# Fitting a minibinder around a tryptophan on an actinomycete transcriptional regulator

A tryptophan marks the binding site on this target, a transcriptional regulator from Actinomycetes. It lies in a loop, within a surface built from a leucine-rich helix and neighbouring β-strands. The binder is a miniprotein of 71 residues.

Target sequence: MYTLNDDGLAHLRELARPAARPRRRSRQPERVSPGLLRLLDLWPDTPAVVVGRHLDVLANNRLAAALNHCSVKGQNMVRVAFLEPYARRLYADWPRVAAETVASLRARAGTDLDDPRLTELVGELSLKSDEFRRLWARHDVGVKTAGTKRFAHPMVGELTLSYETFSVNGAPGQELLVYHAASGTPSAQAMALLGSVATEPDLTPVDARPTR

Starting binder: MRFDFDDDPEEIERAADRIEENGGPELADAMEDVAENFPAAKALGLRVDFDPDNPDAADIFRDLLRALAAL

This is the structural model for those sequences.
């Protein structure tokens, strides 16, 4: 008898599937539906990101880009977490974010370790980051659909944000990630300030030290 | 609590009734608004699995529902 939640049951079903020759969609770029893109634009006050099956950022709204300039369309959330110094400073609890991100990548990979995109990503990260290599070797598997993440944002200060993920049934592995600051908290005030700053295309941190 | 926006709109309205009975009238109202605009919500195919007793999760879900209703 299984005592797993739905995510664990889905993972077990994926592992039980017979091996098959590579499918065409594993070689093609992932797409975000026009409706989901419109949904992102309806959220000027809420950071939102669409991620693909290997944690590629497929789309984001302006506030999500303001929250993390490195995790925008065309980037990969695992690469950003391990290879971008900005992300190391942005995530206040970077070791937890790093471990959760690797566990999520492994859960998303399932039994399809032959996927060329996954192989390329893991290979690059293993060569460039000892921390990634150690975490990947642990074989931890876990998908967090909700939680809290603390940010040390260079422009607005600390943000403690709750997040939820929503799966997209028509695009397996694609998820909508939404962040939220509880009303009446300092994080809600910082989020409002972030929204104001996000209207400027070339932002610099407040109180940046002058060198010249 | 789990449901897909691919479900029958009557299932979404029954879920809204259960939420309202448990003291979440703003969330229930937002779910009913999505049911009135169901074809757009169905086209997205978003799957929902959240804890209605977690106020942060409920707030996020309410904001999602309002955005879906505006599509």
């Amino acid at each position: 008898m299984y005592t797993l939640n739905d995510d664990g049951l889905a993972h077990l079903r994926e592992l039980a599937r017979p091996a098959a020759r590579p499918r065409r969609r594993s070689r093609q770029p992932e797409r975000v539906s026009p409706g989901l893109l419109r949904l992102l634009d309806l959220w000027p006050d809420t950071p939102a990101v669409v991620v693909g099956r290997h944690l590629d950022v497929l789309a984001n709204n302006r506030l999500a880009a303001a929250l993390n300039h490195c995790s925008v369309k065309g980037q990969n959330m695992v690469r950003v977490a391990f290879l971008e110094p900005y992300a190391r400073r942005l995530y206040a609890d970077w070791p937890r974010v790093a471990a959760e991100t690797v566990a999520s990548l492994r859960a998303r990979a399932g039994t399809d370790l032959d996927d060329p995109r996954l192989t390329e990503l893991v290979g690059e990260l293993s060569l460039k980051s000892d921390e990634f290599r150690r975490l990947w070797a642990r074989h931890d598997v876990g998908v967090k659909t909700a939680g809290t993440k603390r940010f040390a944002h260079p422009m607005v200060g600390e943000l403690t944000l709750s997040y939820e993920t929503f799966s997209v049934n028509g695009a397996p592995g694609q998820e909508l990630l939404v962040y939220h600051a509880a009303s009446g908290t300092p994080s809600a005030q910082a989020m409002a300030l972030l929204g104001s700053v996000a209207t400027e295309p070339d932002l610099t941190p407040v109180d940046a030290r002058p060198t010249r | 609590m789990r449901f897909d926006f691919d479900d029958d709109p009557e299932e979404i309205e029954r879920a809204a009734d259960r939420i309202e009975e448990n003291g979440g009238p703003e969330l229930a109202d937002a779910m009913e608004d999505v049911a009135e605009n169901f074809p757009a919500a169905k086209a997205l195919g978003l799957r929902v699995d959240f804890d209605p007793d977690n106020p942060d999760a409920a707030d996020i879900f309410r904001d999602l529902l309002r955005a879906l209703a505006a599509l």

All structures and outcomes here are computed by prediction, and none is measured in the laboratory.

In the starting complex, the binder's fourth helix lies across the site. Binder I60 rests on the target's strands, L64 and A67 meet target W43, and L68 and L71 reach the target's helix. Binder G45 and R47 form backbone hydrogen bonds with target N169 and S167. Each trial is made on the running best and compared with it.

## Trial 1: D59T

Binder D59, in the fourth helix, lies against target H180. Threonine is predicted to be advantageous, and D59T is carried forward. T59 touches the same histidine, so the benefit may come from shedding a charge at the interface.

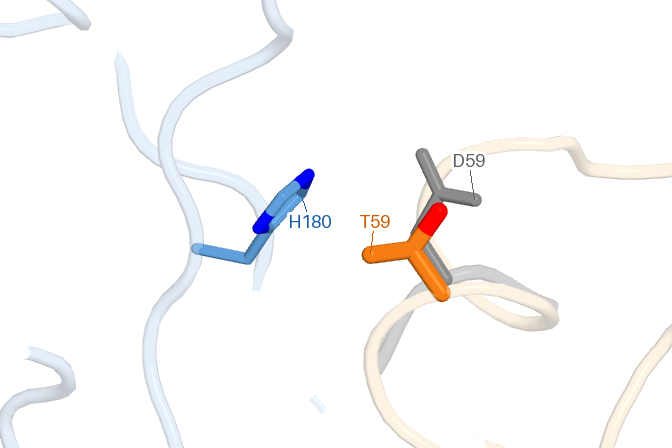
D59T beside target H180, with the old side chain in gray, the new in orange and the target in blue. Throughout, dashed lines are the polar contacts of just the one model drawn; the text counts only contacts that most of the models share.

## Trial 2: G23F

G23, in the binder's first helix, has no lasting contact with the target. Phenylalanine is expected to help and joins the running best. F23 makes no steady contact either, but binder N54 gains a hydrogen bond to target E164, and binder A70 and L71 pick up target L42 and L39, while binder D6 and I60 lose contacts. The effect is presumably indirect.

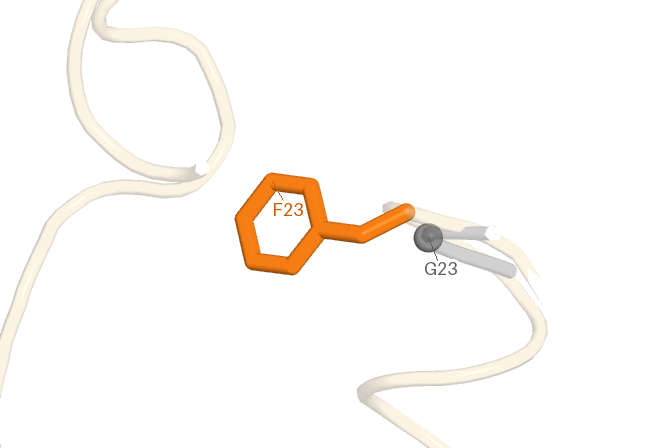
G23F, with no target residue near enough to be drawn.

## Trial 3: N54Y/L64Y

The binder's loop residue N54 hydrogen-bonds to target E164, and its L64 sits against target W43 and F166. Predicted affinity is far lower with the two tyrosines, which are dropped. The binder can no longer be placed reliably. A bulky, polar-tipped ring may fit poorly at position 64, though either substitution could be responsible.

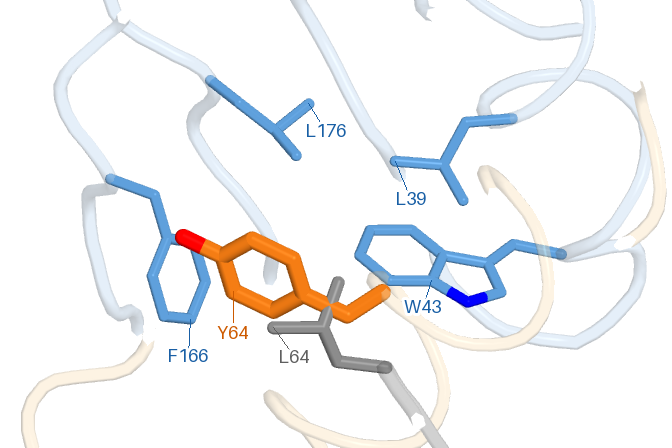
L64Y laid onto the earlier pose, among target L39, W43, F166 and L176.

## Trial 4: N54M/A67I

Binder N54, the partner of target E164, now changes along with A67, which touches target W43. The pair is predicted to be severely damaging and is discarded. No dependable arrangement of the complex emerges. Methionine cannot reproduce asparagine's hydrogen bonding and isoleucine may crowd the tryptophan, but these effects cannot be separated.

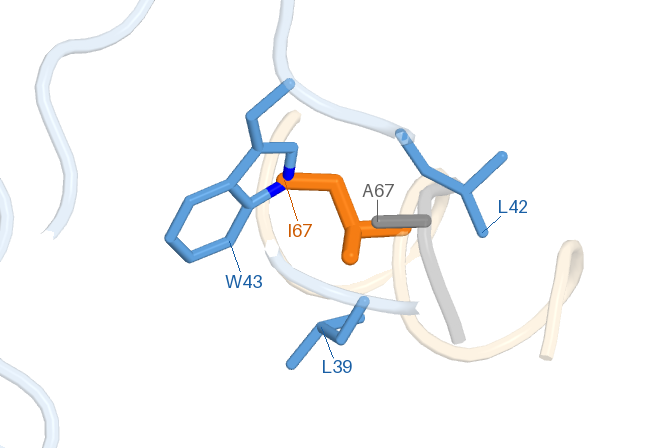
A67I overlaid on the earlier pose, near target L39, L42 and W43.

## Trial 5: A67V

Binder A67 presents only a methyl group to target W43. Enlarging it to valine is expected to hurt, so alanine stays. V67 reaches target L39 and L42 as well as W43, and some contacts form elsewhere, but binder L68 and A70 lose those same leucines and N54 loses its hydrogen bond. In this background, valine may gain packing at its neighbours' expense.

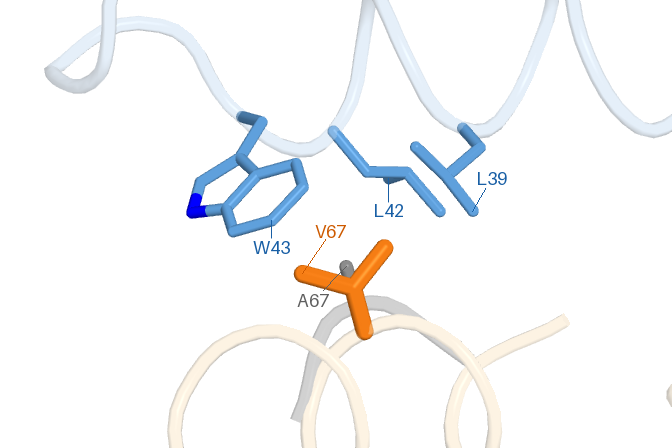
A67V with target L39, L42 and W43.

## Trial 6: V48F/D56L

V48, on the binder's second strand, contacts target F166, while binder D56 hydrogen-bonds to target S162 and leans on H180. Together the substitutions give much lower predicted affinity, and neither is kept. F48 adds target E164. L56 touches target S162 and A182 but gives up the hydrogen bond and H180. Extra nonpolar contact may not repay that polar loss, although the larger ring could also be at fault.

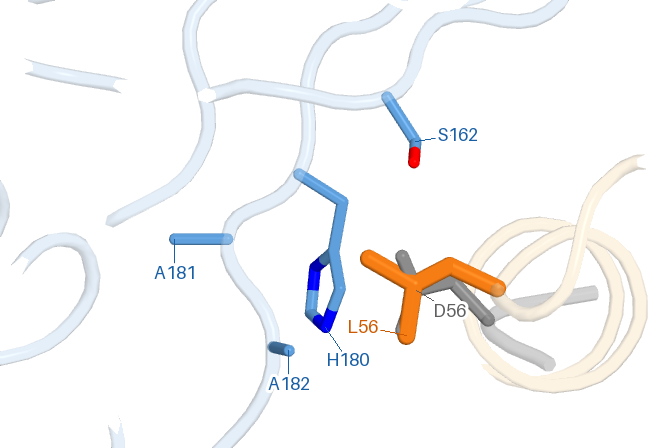
D56L with target S162, H180, A181 and A182.

## Trial 7: T59D

Binder T59, lying on target H180, reverts to aspartate. The reversal is predicted to be damaging, and threonine remains. D59 still meets H180, but binder N54, A67 and A70 lose contacts. As in the first trial, a neutral side chain seems to suit this spot better than a carboxylate.

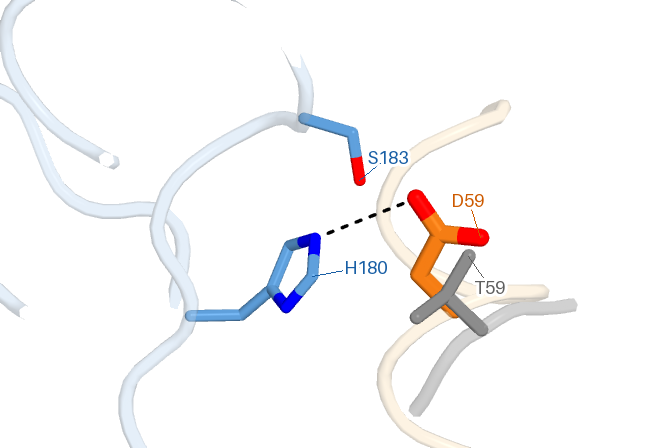
T59D near target H180 and S183.

## Trial 8: L46I

L46, on the binder's second strand, touches target L176. Its isomer lowers predicted affinity and is set aside. I46 contacts target F166 instead, which suggests that branching nearer the backbone costs the reach needed for L176.

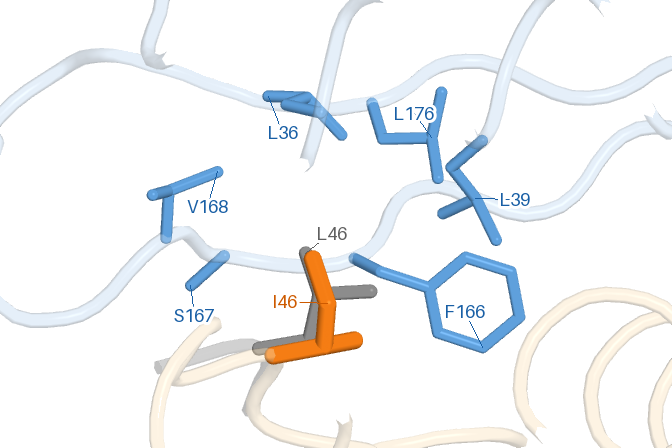
L46I among target L36, L39, F166, S167, V168 and L176.

## Trial 9: A70R

Binder A70, at the end of the fourth helix, rests on target L42. Arginine is predicted to be tolerated, with no clear change, and the running best keeps alanine. R70 preserves the contact, probably using its aliphatic stem while the charge faces solvent.

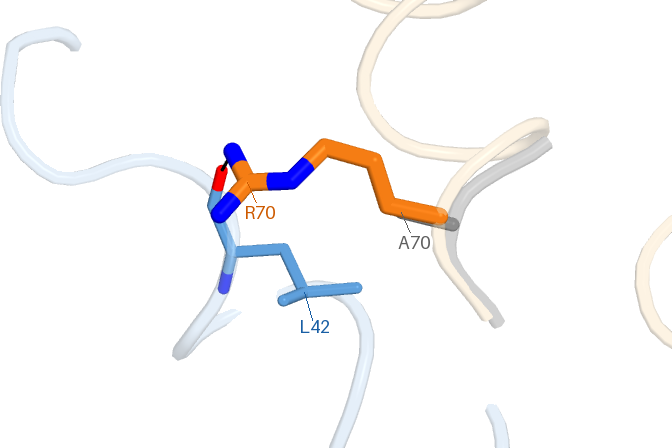
A70R beside target L42.

## Trial 10: F50Y

Binder F50, on the second strand, lies against target E164. Adding a hydroxyl is expected to hurt badly, so phenylalanine is retained. Y50 only grazes E164. The hydroxyl may lack room or a hydrogen-bonding partner, though the contacts alone do not explain so large a loss.

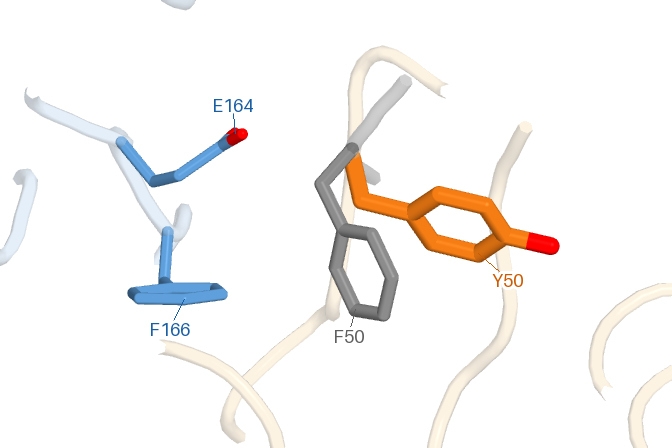
F50Y with target E164 and F166.

## Trial 11: I60H

Binder I60 covers target E164, F166 and H180. With histidine, predicted affinity falls steeply, and the substitution is rejected. The modelled binding position becomes uncertain. A flat, polar ring is probably a poor replacement for an aliphatic side chain on this part of the sheet.

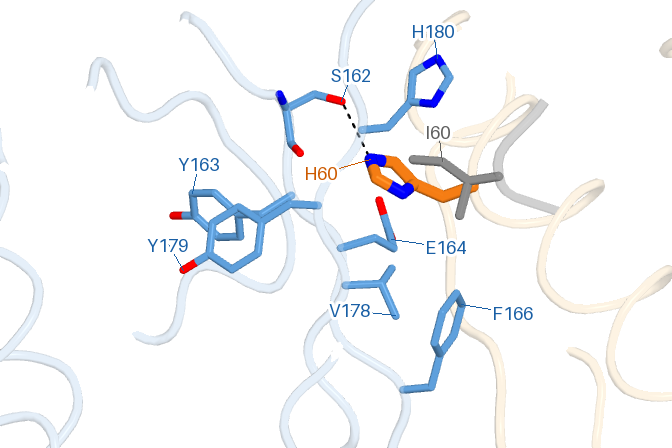
I60H with target S162, Y163, E164, F166, V178, Y179 and H180.

## Trial 12: I60N/A67S

Binder I60 on the target's sheet and A67 at target W43 both become polar. This is predicted to be highly damaging, and the running best stands. The complex has no trustworthy geometry. A cost for burying polar groups would agree with I60H, but the share of each substitution is unknown.

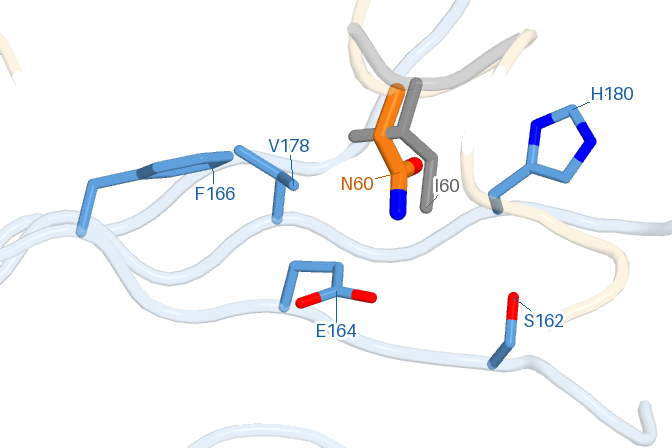
I60N placed on the earlier pose, with target S162, E164, F166, V178 and H180.

## Trial 13: L44F

L44, in the binder's third helix, nestles against target G35 and L36. Predicted affinity is far lower with phenylalanine, so leucine stays. F44 has the same partners, leaving the loss unexplained by contacts. Perhaps a rigid ring fits poorly so near the target's backbone.

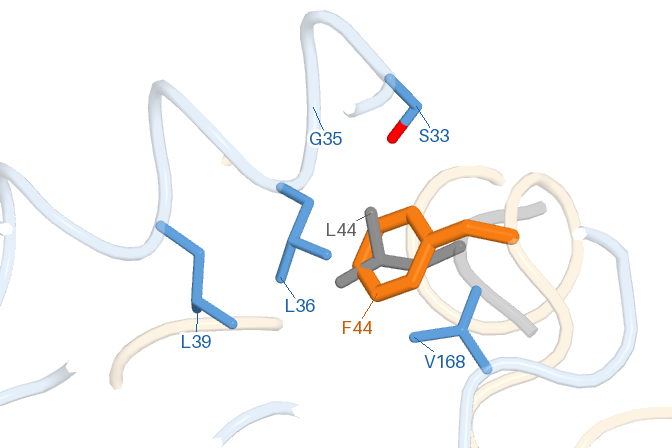
L44F near target S33, G35, L36, L39 and V168.

## Trial 14: L71A

The binder's terminal L71 spans target R38, L39 and L42. Shortening it is expected to hurt greatly, and the change is not adopted. A71 scarcely reaches R38 and L42, and binder L68 and A70 also lose their hold on the target's helix. The leucine probably anchors this end of the binder.

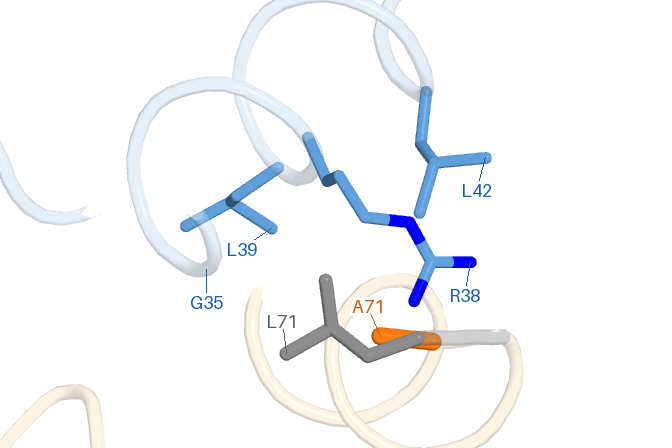
L71A with target G35, R38, L39 and L42.

## Trial 15: F38N/A67V

Binder F38 occupies a loop with no persistent target contact, and binder A67 touches target W43. The combination is predicted to be strongly advantageous and becomes the running best. N38 likewise has no steady partner, V67 meets target L39, L42 and W43, and binder D63 settles against W43. Binder N54 and A70 again lose their contacts, but L68 now keeps target L39.

Since A67V alone is expected to hurt, F38N makes the difference from that variant, perhaps by altering the binder's internal packing. Whether it would help without valine is untested.

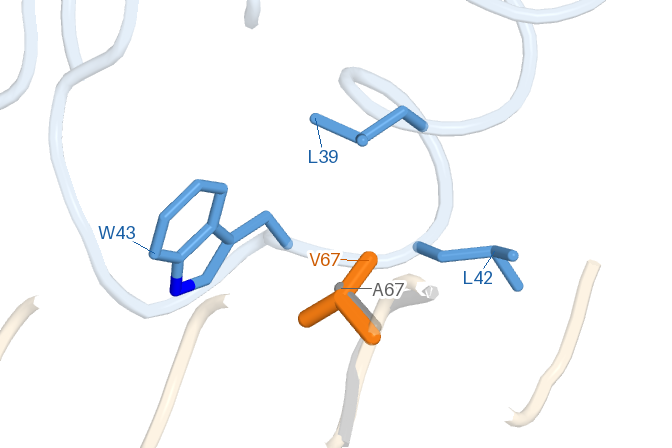
A67V against target L39, L42 and W43.

## The design with G23F/F38N/D59T/A67V

The overall best design carries these four substitutions. Its interface is confidently modelled, and its predicted affinity is far higher than that of the starting binder.

Final binder: MRFDFDDDPEEIERAADRIEENFGPELADAMEDVAENNPAAKALGLRVDFDPDNPDAATIFRDLLRVLAAL

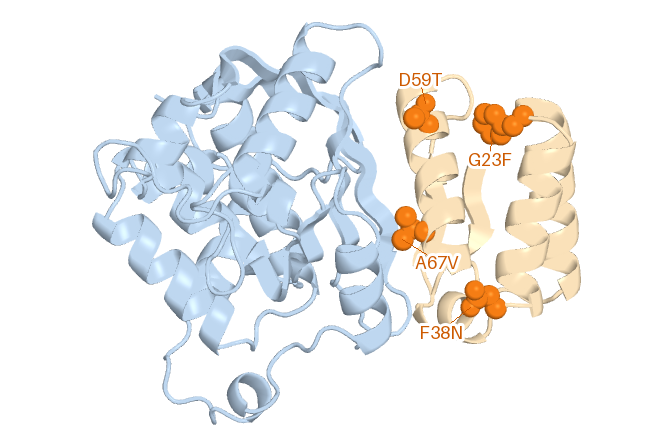
The final complex, with the target in pale blue, the binder in pale orange and the substituted side chains as orange spheres.

## What this target wants

The predictions favor a ridge of aliphatic binder side chains: I60 on the target's sheet, L64 against target W43 and F166, and L68 and L71 along the target's helix. Binder position 67 suits a small nonpolar residue, with valine favored only alongside F38N. Beside this ridge, the binder does best with leucines at 44 and 46 and phenylalanine at 50. The best design also retains backbone pairing with target S167 and N169, and the hydrogen bond from binder D56 to target S162.

Threonine is preferred to aspartate at binder position 59, while position 70 accepts alanine or arginine. Positions without steady contacts, such as 23 and 38, can matter too. The predictions argue against polar residues at 60, a shortened side chain at 71, and even modest-looking swaps at 44, 46 and 50. Added contacts alone do not ensure higher predicted affinity.